The target is the bacterial cell division protein ZapA: MSHRVKVEIYDQPYTISGELDPEYVTQLARLVDEKMRGIARDSGTVDSVRVAVLAALAIADELESLRQEHARRDASVRERAERCLTLVERALRQSA
The starting binder is an antibody Fv, heavy-chain variable domain followed by light-chain variable domain: VH: EVKLEESGAELVRPGASVTLSCAASGYTFSFYGIHWVKQPPVGGLEWIGTLLPVEGDTAYNQNFKGRATLTADKSSSTAYMELRSLTSEDSAVYYCTRRGAFYDGNGYYYALYYWGQGTSVTVSS VL: DIQMTQSPSSLSASLGGKVTITCQSSQDISNDLGWYQHKPGKGPRLLIHYASKRPPDIPSRFSGSGSGRDYSFSISNLEPEDTATYYCLQDYGGPFTFGAGTKLELK

Backbone model:
């Protein structure tokens, strides 16, 4: 089902069309708006294009950090699973 | 985890300068502004200014403009504040702080969330 | 500059009780207001931001409300560790400004 969602980001209105849940789109818009406002306050700049670029860089950095954390966690789970399998295989051989 | 570790206590004479440091770890230093806050022994907290390391942008409280200089060394992930022409009114604890996000289950909110432990500066004649 | 008028400057309360602290800004700050706890020897601790939003690590007995220029902060079920100085902070516009603080002591 296609939706039209009106949001406001950094004092500018946007209409976003698509199949995404309107509440979810509103949450994304709030995230971007808050990041941009934080960057503007942290830098003292009012240049909205520059603020948007810096916000995008910060979001990209957070995404990459999360991706790296997931990769580390997945490796740990695989290691634990492999240790468990090794113990089971040893137990089965000893009972034969 | 995000950590801000501040330099040790300073005892300085009136008219001198001091440079305080704030060593950051646990995040990409360049993309987040470092704010500085003064806590005098009497009275409330006072915001000094901010520096965004990626391009070196600064903003200052007018009360400190011309006497405070905010800088950063991206290679060591360390922010610095120089205070010049010190008087007894500059005796205070100085904090560095970084904006951080939290999620309350419904939305994202950004605030000065991460704080250093503070650096005590004593200016005495 | 945006001035923050915080009341009261100090108060005493009993364990298990409730206290309320207020901040009034000199202009509308659109809920860009945080509440901080400060204890000697430590950095300030964020309790509430955006007037009423609590970080997940903060107990629910801390709460905030308000809008526009008038904001309130409350602590219910007071515990001994709540002895501290509390500040509001507006980060709506530079320079960012704090209230004068409220010193809370438990009897």
């Amino acid at each position: 089902m296609s939706h039209r969602v009106k949001v406001e980001i950094y004092d500018q209105p946007y209409t976003i069309s698509g199949e995404l849940d309107p509440e979810y789109v509103t949450q994304l818009a709030r995230l971007v708006d808050e990041k941009m406002r934080g960057i503007a306050r942290d830098s003292g700049t009012v240049d909205s294009v520059r603020v948007a670029v810096l916000a995008a860089l910060a979001i990209a950095d957070e995404l990459e950090s999360l991706r790296q954390e997931h990769a580390r966690r997945d490796a740990s789970v695989r290691e634990r699973a492999e240790r468990c399998l090794t113990l089971v295989e040893r137990a089965l051989r000893q009972s034969a | 985890e995000v950590k801000l570790e501040e330099s040790g206590a300073e005892l300085v004479r009136p008219g001198a300068s001091v440079t305080l440091s704030c060593a950051a770890s646990g995040y990409t230093f360049s993309f987040y502004g470092i704010h500085w806050v003064k806590q005098p022994p009497v009275g409330g907290l006072e915001w000094i200014g901010t520096l965004l390391p990626v391009e070196g942008d600064t903003a200052y409280n007018q009360n400190f403009k011309g006497r405070a200089t905010l800088t950063a060394d991206k290679s060591s992930s360390t922010a610095y504040m120089e205070l010049r022409s010190l008087t007894s009114e500059d005796s205070a604890v100085y904090y560095c702080t970084r904006r951080g996000a939290f999620y309350d289950g419904n939305g994202y909110y950004y605030a000065l969330y991460y704080w250093g432990q503070g650096t005590s500066v004593t200016v005495s004649s | 500059d945006i001035q923050m008028t915080q009341s009261p400057s100090s108060l005493s309360a009993s364990l298990g009780g409730k206290v309320t602290i207020t901040c009034q800004s000199s202009q509308d700050i659109s809920n860009d207001l945080g509440w901080y706890q400060h204890k000697p020897g430590k950095g300030p601790r964020l309790l509430i931001h955006y007037a009423s939003k609590r970080p997940p690590d903060i107990p629910s007995r801390f709460s905030g409300s308000g809008s526009g220029r008038d904001y309130s902060f409350s602590i219910s079920n007071l515990e001994p560790e709540d002895t501290a100085t509390y500040y509001c902070l507006q980060d709506y516009g530079g320079p960012f400004t704090f209230g004068a603080g409220t010193k809370l002591e438990l009897k």
Both the structures and the binding outcomes described here were computed from modelled complexes, not measured. Antibody residues are numbered sequentially along each chain.

The first variant carried one mutation, heavy-chain Gly33 to Ala. Gly33 sat in CDR-H1, in slight contact with the target's Asp42. The variant was less likely to bind than the starting design, by the model, so the start remained the current lead. Ala33 could not be placed reliably. Even a methyl group may have been too much in this tight spot.

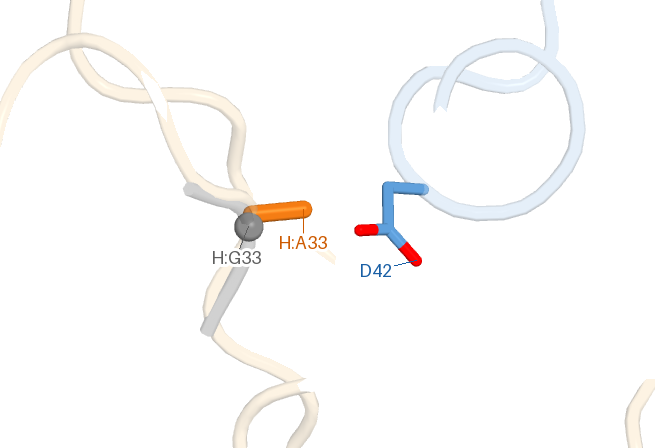
Heavy-chain Gly33 to Ala, laid onto the earlier design's pose, with the old side chain in gray, the new one in orange and target residue Asp42 in blue. The close-ups each come from a single predicted structure, whose polar contacts are dashed; the description keeps to bonds found in a majority of the models.

Light-chain Gly94 to Leu came next, in CDR-L3. Gly94 had no steady contact with the target. The mutation outperformed the lead in silico by a large margin and was carried forward. Leu94 lightly touched the target's Ala40, Arg41 and Gly44, and heavy-chain Arg99 no longer sat close to the like-charged Arg41. A nonpolar side chain probably added contact where glycine offered none.

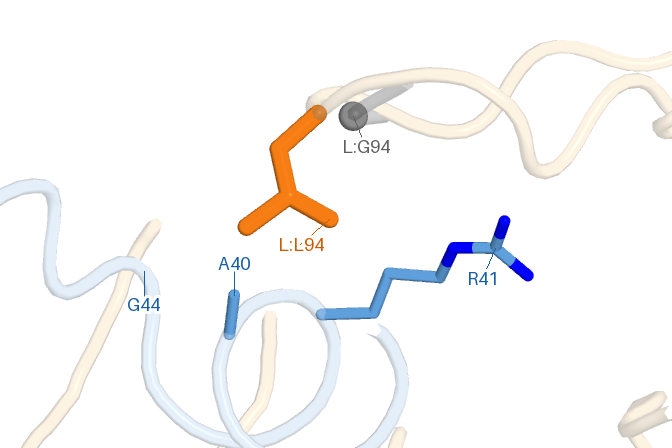
Light-chain Gly94 to Leu, with target residues Ala40, Arg41 and Gly44.

Three heavy-chain mutations were then combined: Gly33 to Ala, Tyr108 to Asn and Tyr110 to Pro. In the current lead, Gly33 made a backbone hydrogen bond to the target's Asp42, while Tyr108 and Tyr110 of CDR-H3 packed against Leu31 and Glu34. Predicted binding was greatly reduced, and the lead stayed in place. Ala33 packed against Asp42, but Asn108 and Pro110 held no steady contact. The pose shifted, and Thr50 and Leu52 lost packing. Losing two aromatic side chains may have contributed, though the mutations cannot be separated.

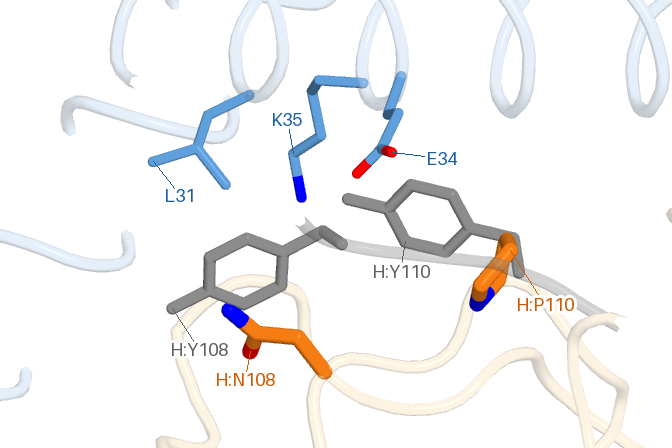
Heavy-chain Tyr108 to Asn and Tyr110 to Pro, with target residues Leu31, Glu34 and Lys35.

Another variant joined heavy-chain Tyr103 to Phe and Gly107 to Thr with light-chain Asp32 to Pro. Tyr103 had hydrogen-bonded to the target's Gln27, Gly107 had touched nothing steadily, and Asp32, in CDR-L1, had formed a salt bridge with Arg41. The model expected the combination to hurt badly, and it was dropped. Thr107 packed on Arg30, but Phe103 only grazed Gln27 and Pro32 made no steady contact. Two polar links had gone without replacement, a plausible cause of the loss.

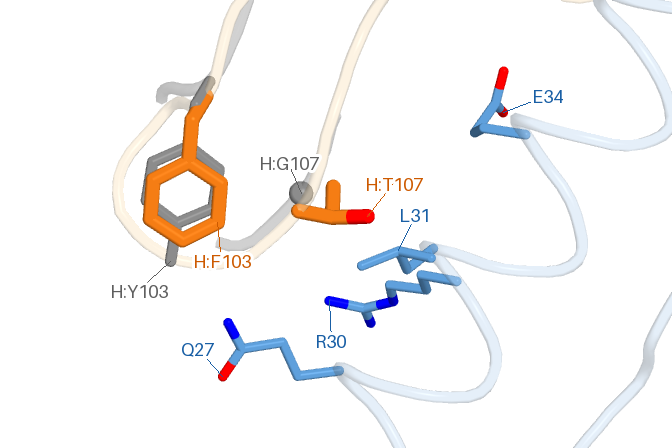
Heavy-chain Tyr103 to Phe and Gly107 to Thr, with target residues Gln27, Arg30, Leu31 and Glu34.

Heavy-chain Leu52 to Asp was tested alone. Leu52, in CDR-H2, packed against the target's Ile39, Asp42 and Ser43. The variant was far less likely to bind than the current lead, by the model, and was set aside. The position of Asp52 was too uncertain to read contacts from, but an acid here would probably face repulsion from Asp42.

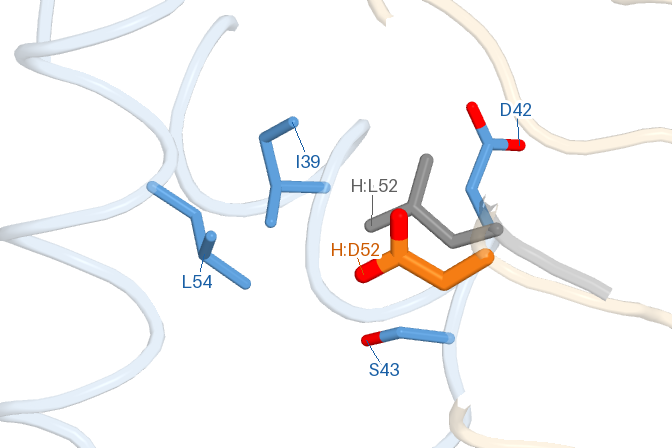
Heavy-chain Leu52 to Asp, laid onto the earlier design's pose, with target residues Ile39, Asp42, Ser43 and Leu54.

The following variant combined heavy-chain Ala101 to Arg and Tyr110 to Glu with light-chain Asp32 to Tyr. Ala101 had no steady contact, Tyr110 packed on the target's Glu34, and Asp32 held its salt bridge with Arg41. Predicted binding was improved, and this variant became the current lead. Arg101 formed a salt bridge with Glu62, despite lying near Lys35, and Glu110 formed one with Lys35. Light-chain Tyr32 hydrogen-bonded to Glu34 and Arg37. The new opposite-charge pairs may explain the gain, but no single mutation can be credited.

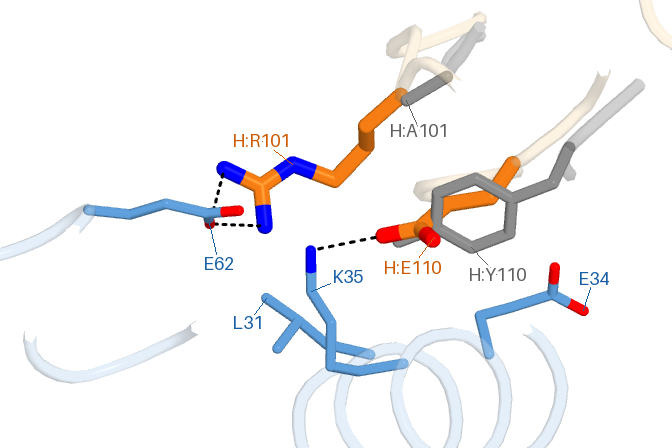
Heavy-chain Ala101 to Arg and Tyr110 to Glu, with target residues Leu31, Glu34, Lys35 and Glu62.

Heavy-chain Phe31 to Leu changed a CDR-H1 residue that packed against the target's Leu57, Ala58 and Asp61. Predicted binding was essentially unchanged, and the lead was kept. Leu31 still packed on Leu57 and Asp61, though not on Ala58. Both side chains are nonpolar, which probably explains why the exchange was tolerated.

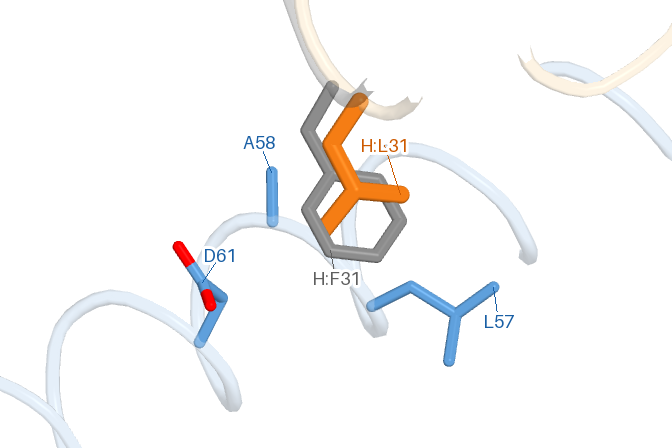
Heavy-chain Phe31 to Leu, with target residues Leu57, Ala58 and Asp61.

Heavy-chain Tyr108 to Lys and Glu110 to Tyr were next joined by light-chain Tyr32 to Ile. Tyr108 packed on the target's Gln27 and Leu31; Glu110 paired with Lys35; light-chain Tyr32 hydrogen-bonded to Glu34 and Arg37. The trio heavily underperformed the lead in silico and was not kept. Lys108 still packed on Leu31, but Tyr110 and Ile32 made only faint contacts. The lost charge pair and hydrogen bonds offer a likely, though shared, explanation.

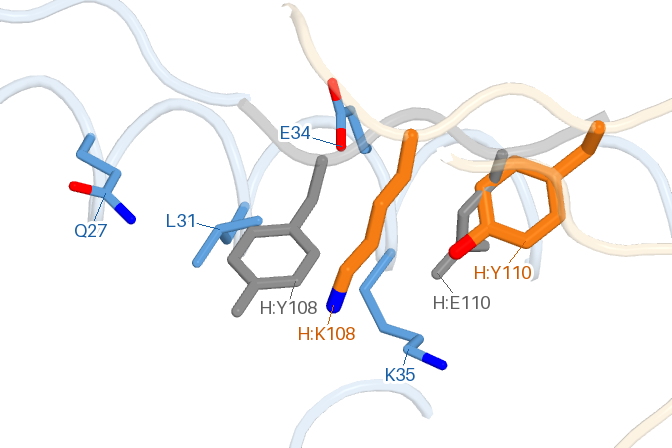
Heavy-chain Tyr108 to Lys and Glu110 to Tyr, with target residues Gln27, Leu31, Glu34 and Lys35.

A further variant carried heavy-chain Phe31 to Pro and Tyr103 to Pro, plus light-chain Leu94 to Val. Phe31 packed on the target's Leu57, Ala58 and Asp61, Tyr103 brushed Gln27, and Leu94 packed on Arg41. The model strongly disfavored this set, leaving the lead as it was. None of the new residues could be positioned with confidence. Proline restricts the backbone, so the two prolines may have disturbed their loops, but the separate effects are unknown.

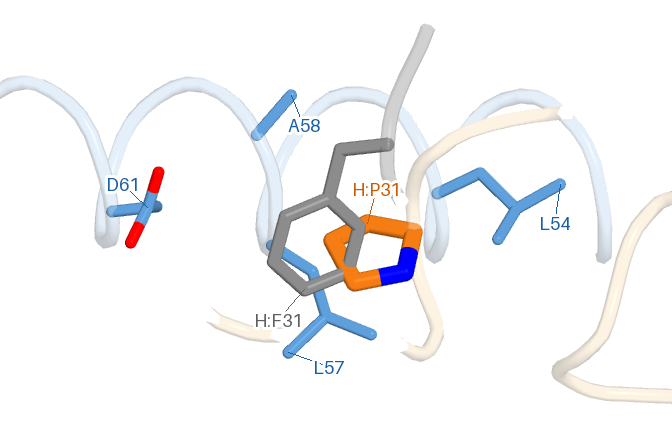
Heavy-chain Phe31 to Pro, with target residues Leu54, Leu57, Ala58 and Asp61.

Heavy-chain Phe31 to Leu returned, now with heavy-chain Gly105 to Asp and light-chain Gly93 to Ser. Phe31 had the same packing as before, Gly105 had no steady contact, and Gly93 barely met the target's Arg41. This variant was more likely to bind than the lead, by the model, and replaced it. Leu31 kept Leu57 and Asp61, Asp105 only skimmed Gln27, and Ser93 touched nothing steadily. Elsewhere, heavy-chain Val54 gained packing on Leu54, Arg99 on Asp42 and Arg101 on Glu62. Since Leu31 alone had made no difference, the gain depended on the other mutations or the combination; the new side chains' own contacts do not explain it.

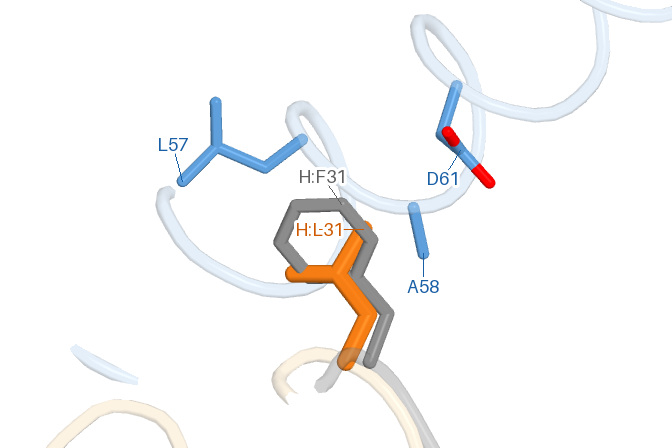
Heavy-chain Phe31 to Leu, with target residues Leu57, Ala58 and Asp61.

Heavy-chain His35 to Glu and Tyr108 to Phe were combined with light-chain Asp91 to Glu. His35 hydrogen-bonded to the target's Asp42; Tyr108 packed on Leu31, Glu34 and Lys35 and hydrogen-bonded to Lys35; Asp91 made a backbone hydrogen bond to Arg41. Predicted binding fell sharply, and the lead held. The new contacts could not be resolved. Glu35 probably brought unfavorable negative charge towards Asp42, but the other two mutations may also have mattered.

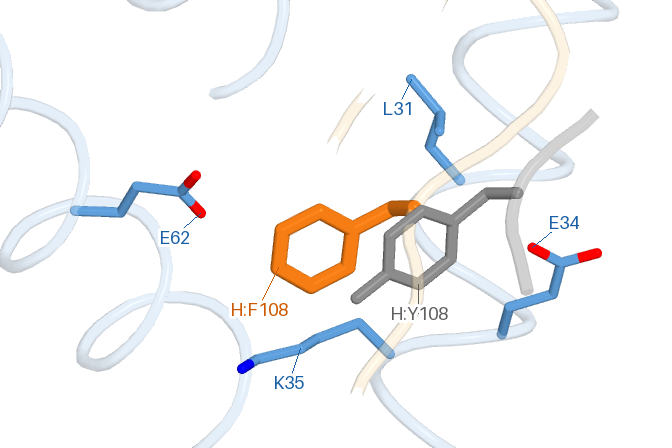
Heavy-chain Tyr108 to Phe, with target residues Leu31, Glu34, Lys35 and Glu62.

Heavy-chain Gly33 to Tyr revisited the glycine whose backbone hydrogen-bonded to the target's Asp42. The mutation was expected to hurt, and the lead was retained. Tyr33 packed on Asp42 and Ser43 and hydrogen-bonded to Arg50, yet Thr50 lost both its contacts with Asp42. The bulky ring probably displaced its neighbors, costing more than it added.

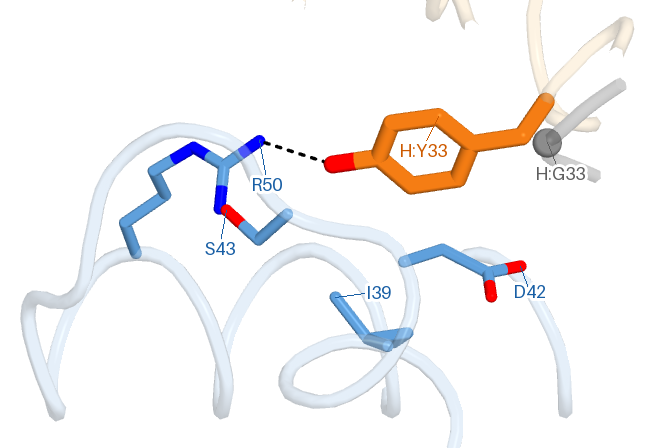
Heavy-chain Gly33 to Tyr, with target residues Ile39, Asp42, Ser43 and Arg50.

Heavy-chain Thr50 to Arg altered a CDR-H2 residue whose side chain hydrogen-bonded to the backbone of the target's Asp42 and packed against it. By the model, binding became much less likely, so the mutation was rejected. Arg50 had no dependable placement. Its size was probably a poor fit for the space threonine had filled, despite a charge opposite to Asp42's.

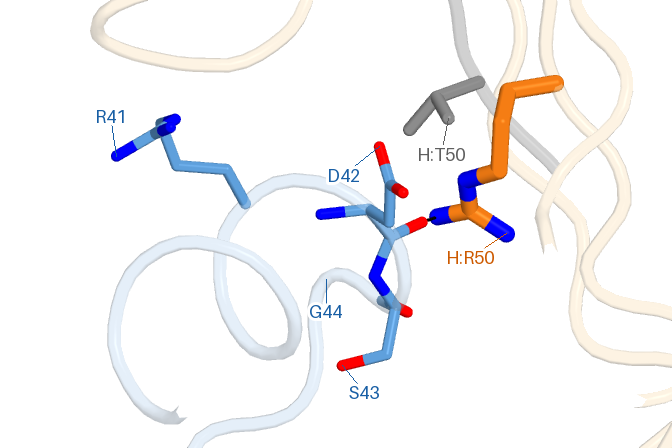
Heavy-chain Thr50 to Arg, with target residues Arg41, Asp42, Ser43 and Gly44.

Heavy-chain Leu31 to Gly and Tyr32 to Phe were paired with light-chain Leu94 to Tyr. Leu31 packed on the target's Leu57 and Asp61, heavy-chain Tyr32 grazed Asp42, and Leu94 packed on Arg41. The variant fell far behind the lead in silico and was discarded. The model gave no trustworthy contacts for the new residues. Glycine cannot supply leucine's nonpolar packing, a possible contributor among three.

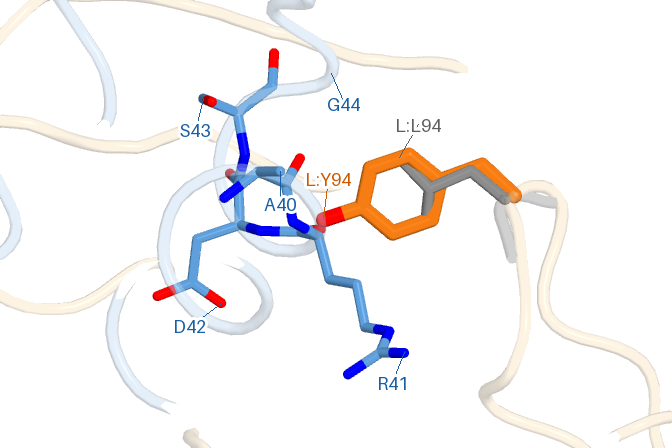
Light-chain Leu94 to Tyr, laid onto the earlier design's pose, with target residues Ala40, Arg41, Asp42, Ser43 and Gly44.

Heavy-chain Glu110 to Tyr was then examined alone. In the lead, Glu110 lightly touched the target's Glu34, Lys35 and Gly38. Predicted binding was again much reduced, and the lead stood. Tyr110 itself packed on Glu34 and hydrogen-bonded to Lys35, but Tyr108 lost those same interactions and Tyr103 lost a hydrogen bond to Glu62. The likely cost was this disruption, together with the loss of a negative charge near Lys35.

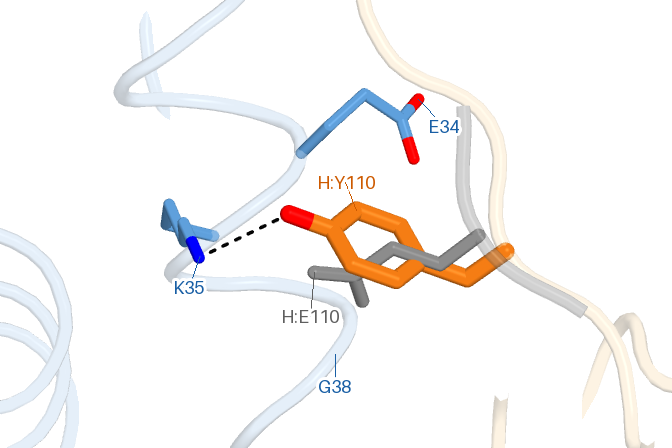
Heavy-chain Glu110 to Tyr, with target residues Glu34, Lys35 and Gly38.

The best design overall was the variant that introduced heavy-chain Leu31 and Asp105 with light-chain Ser93, on top of the earlier gains. Its predicted binding was far better than the start's, with moderate confidence in the modelled interface.
Final design, heavy chain followed by light chain: VH: EVKLEESGAELVRPGASVTLSCAASGYTFSLYGIHWVKQPPVGGLEWIGTLLPVEGDTAYNQNFKGRATLTADKSSSTAYMELRSLTSEDSAVYYCTRRGRFYDDNGYYEALYYWGQGTSVTVSS VL: DIQMTQSPSSLSASLGGKVTITCQSSQDISNYLGWYQHKPGKGPRLLIHYASKRPPDIPSRFSGSGSGRDYSFSISNLEPEDTATYYCLQDYSLPFTFGAGTKLELK

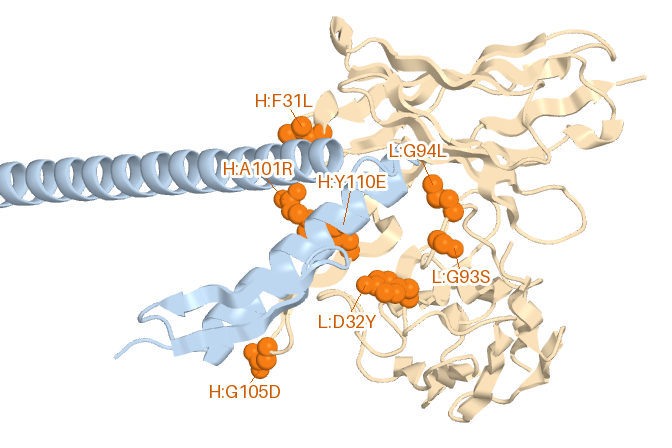
The whole final complex, with the target in pale blue, the binder in pale orange and the side chains that differ from the start as orange spheres.

For this target, the predictions favor a binder that matches a highly charged helical surface while keeping its few nonpolar contacts. Around the target's Asp42, they favor heavy-chain Gly33, with no side chain, and compact Thr50; both alternatives at 33 and the arginine at 50 were disfavored. Leu52 should stay nonpolar rather than acidic. At heavy-chain position 31, Phe or Leu can pack on Leu57, whereas Pro and Gly appeared only in losing combinations.

In CDR-H3, Glu110 near Lys35 is clearly preferred to Tyr in the final setting. Arg101 suits Glu62, and Tyr108 suits Leu31 and Lys35, though neither was tested alone. On the light chain, Leu94 is strongly favored over Gly beside Arg41; Val and Tyr were tried only alongside other mutations. Tyr32 was part of a successful combination, so its own value remains uncertain. The things to avoid are acids facing Asp42, bulk at heavy-chain positions 33 and 50, and, more tentatively, proline in the contact loops, which appeared only in combinations that fared far worse.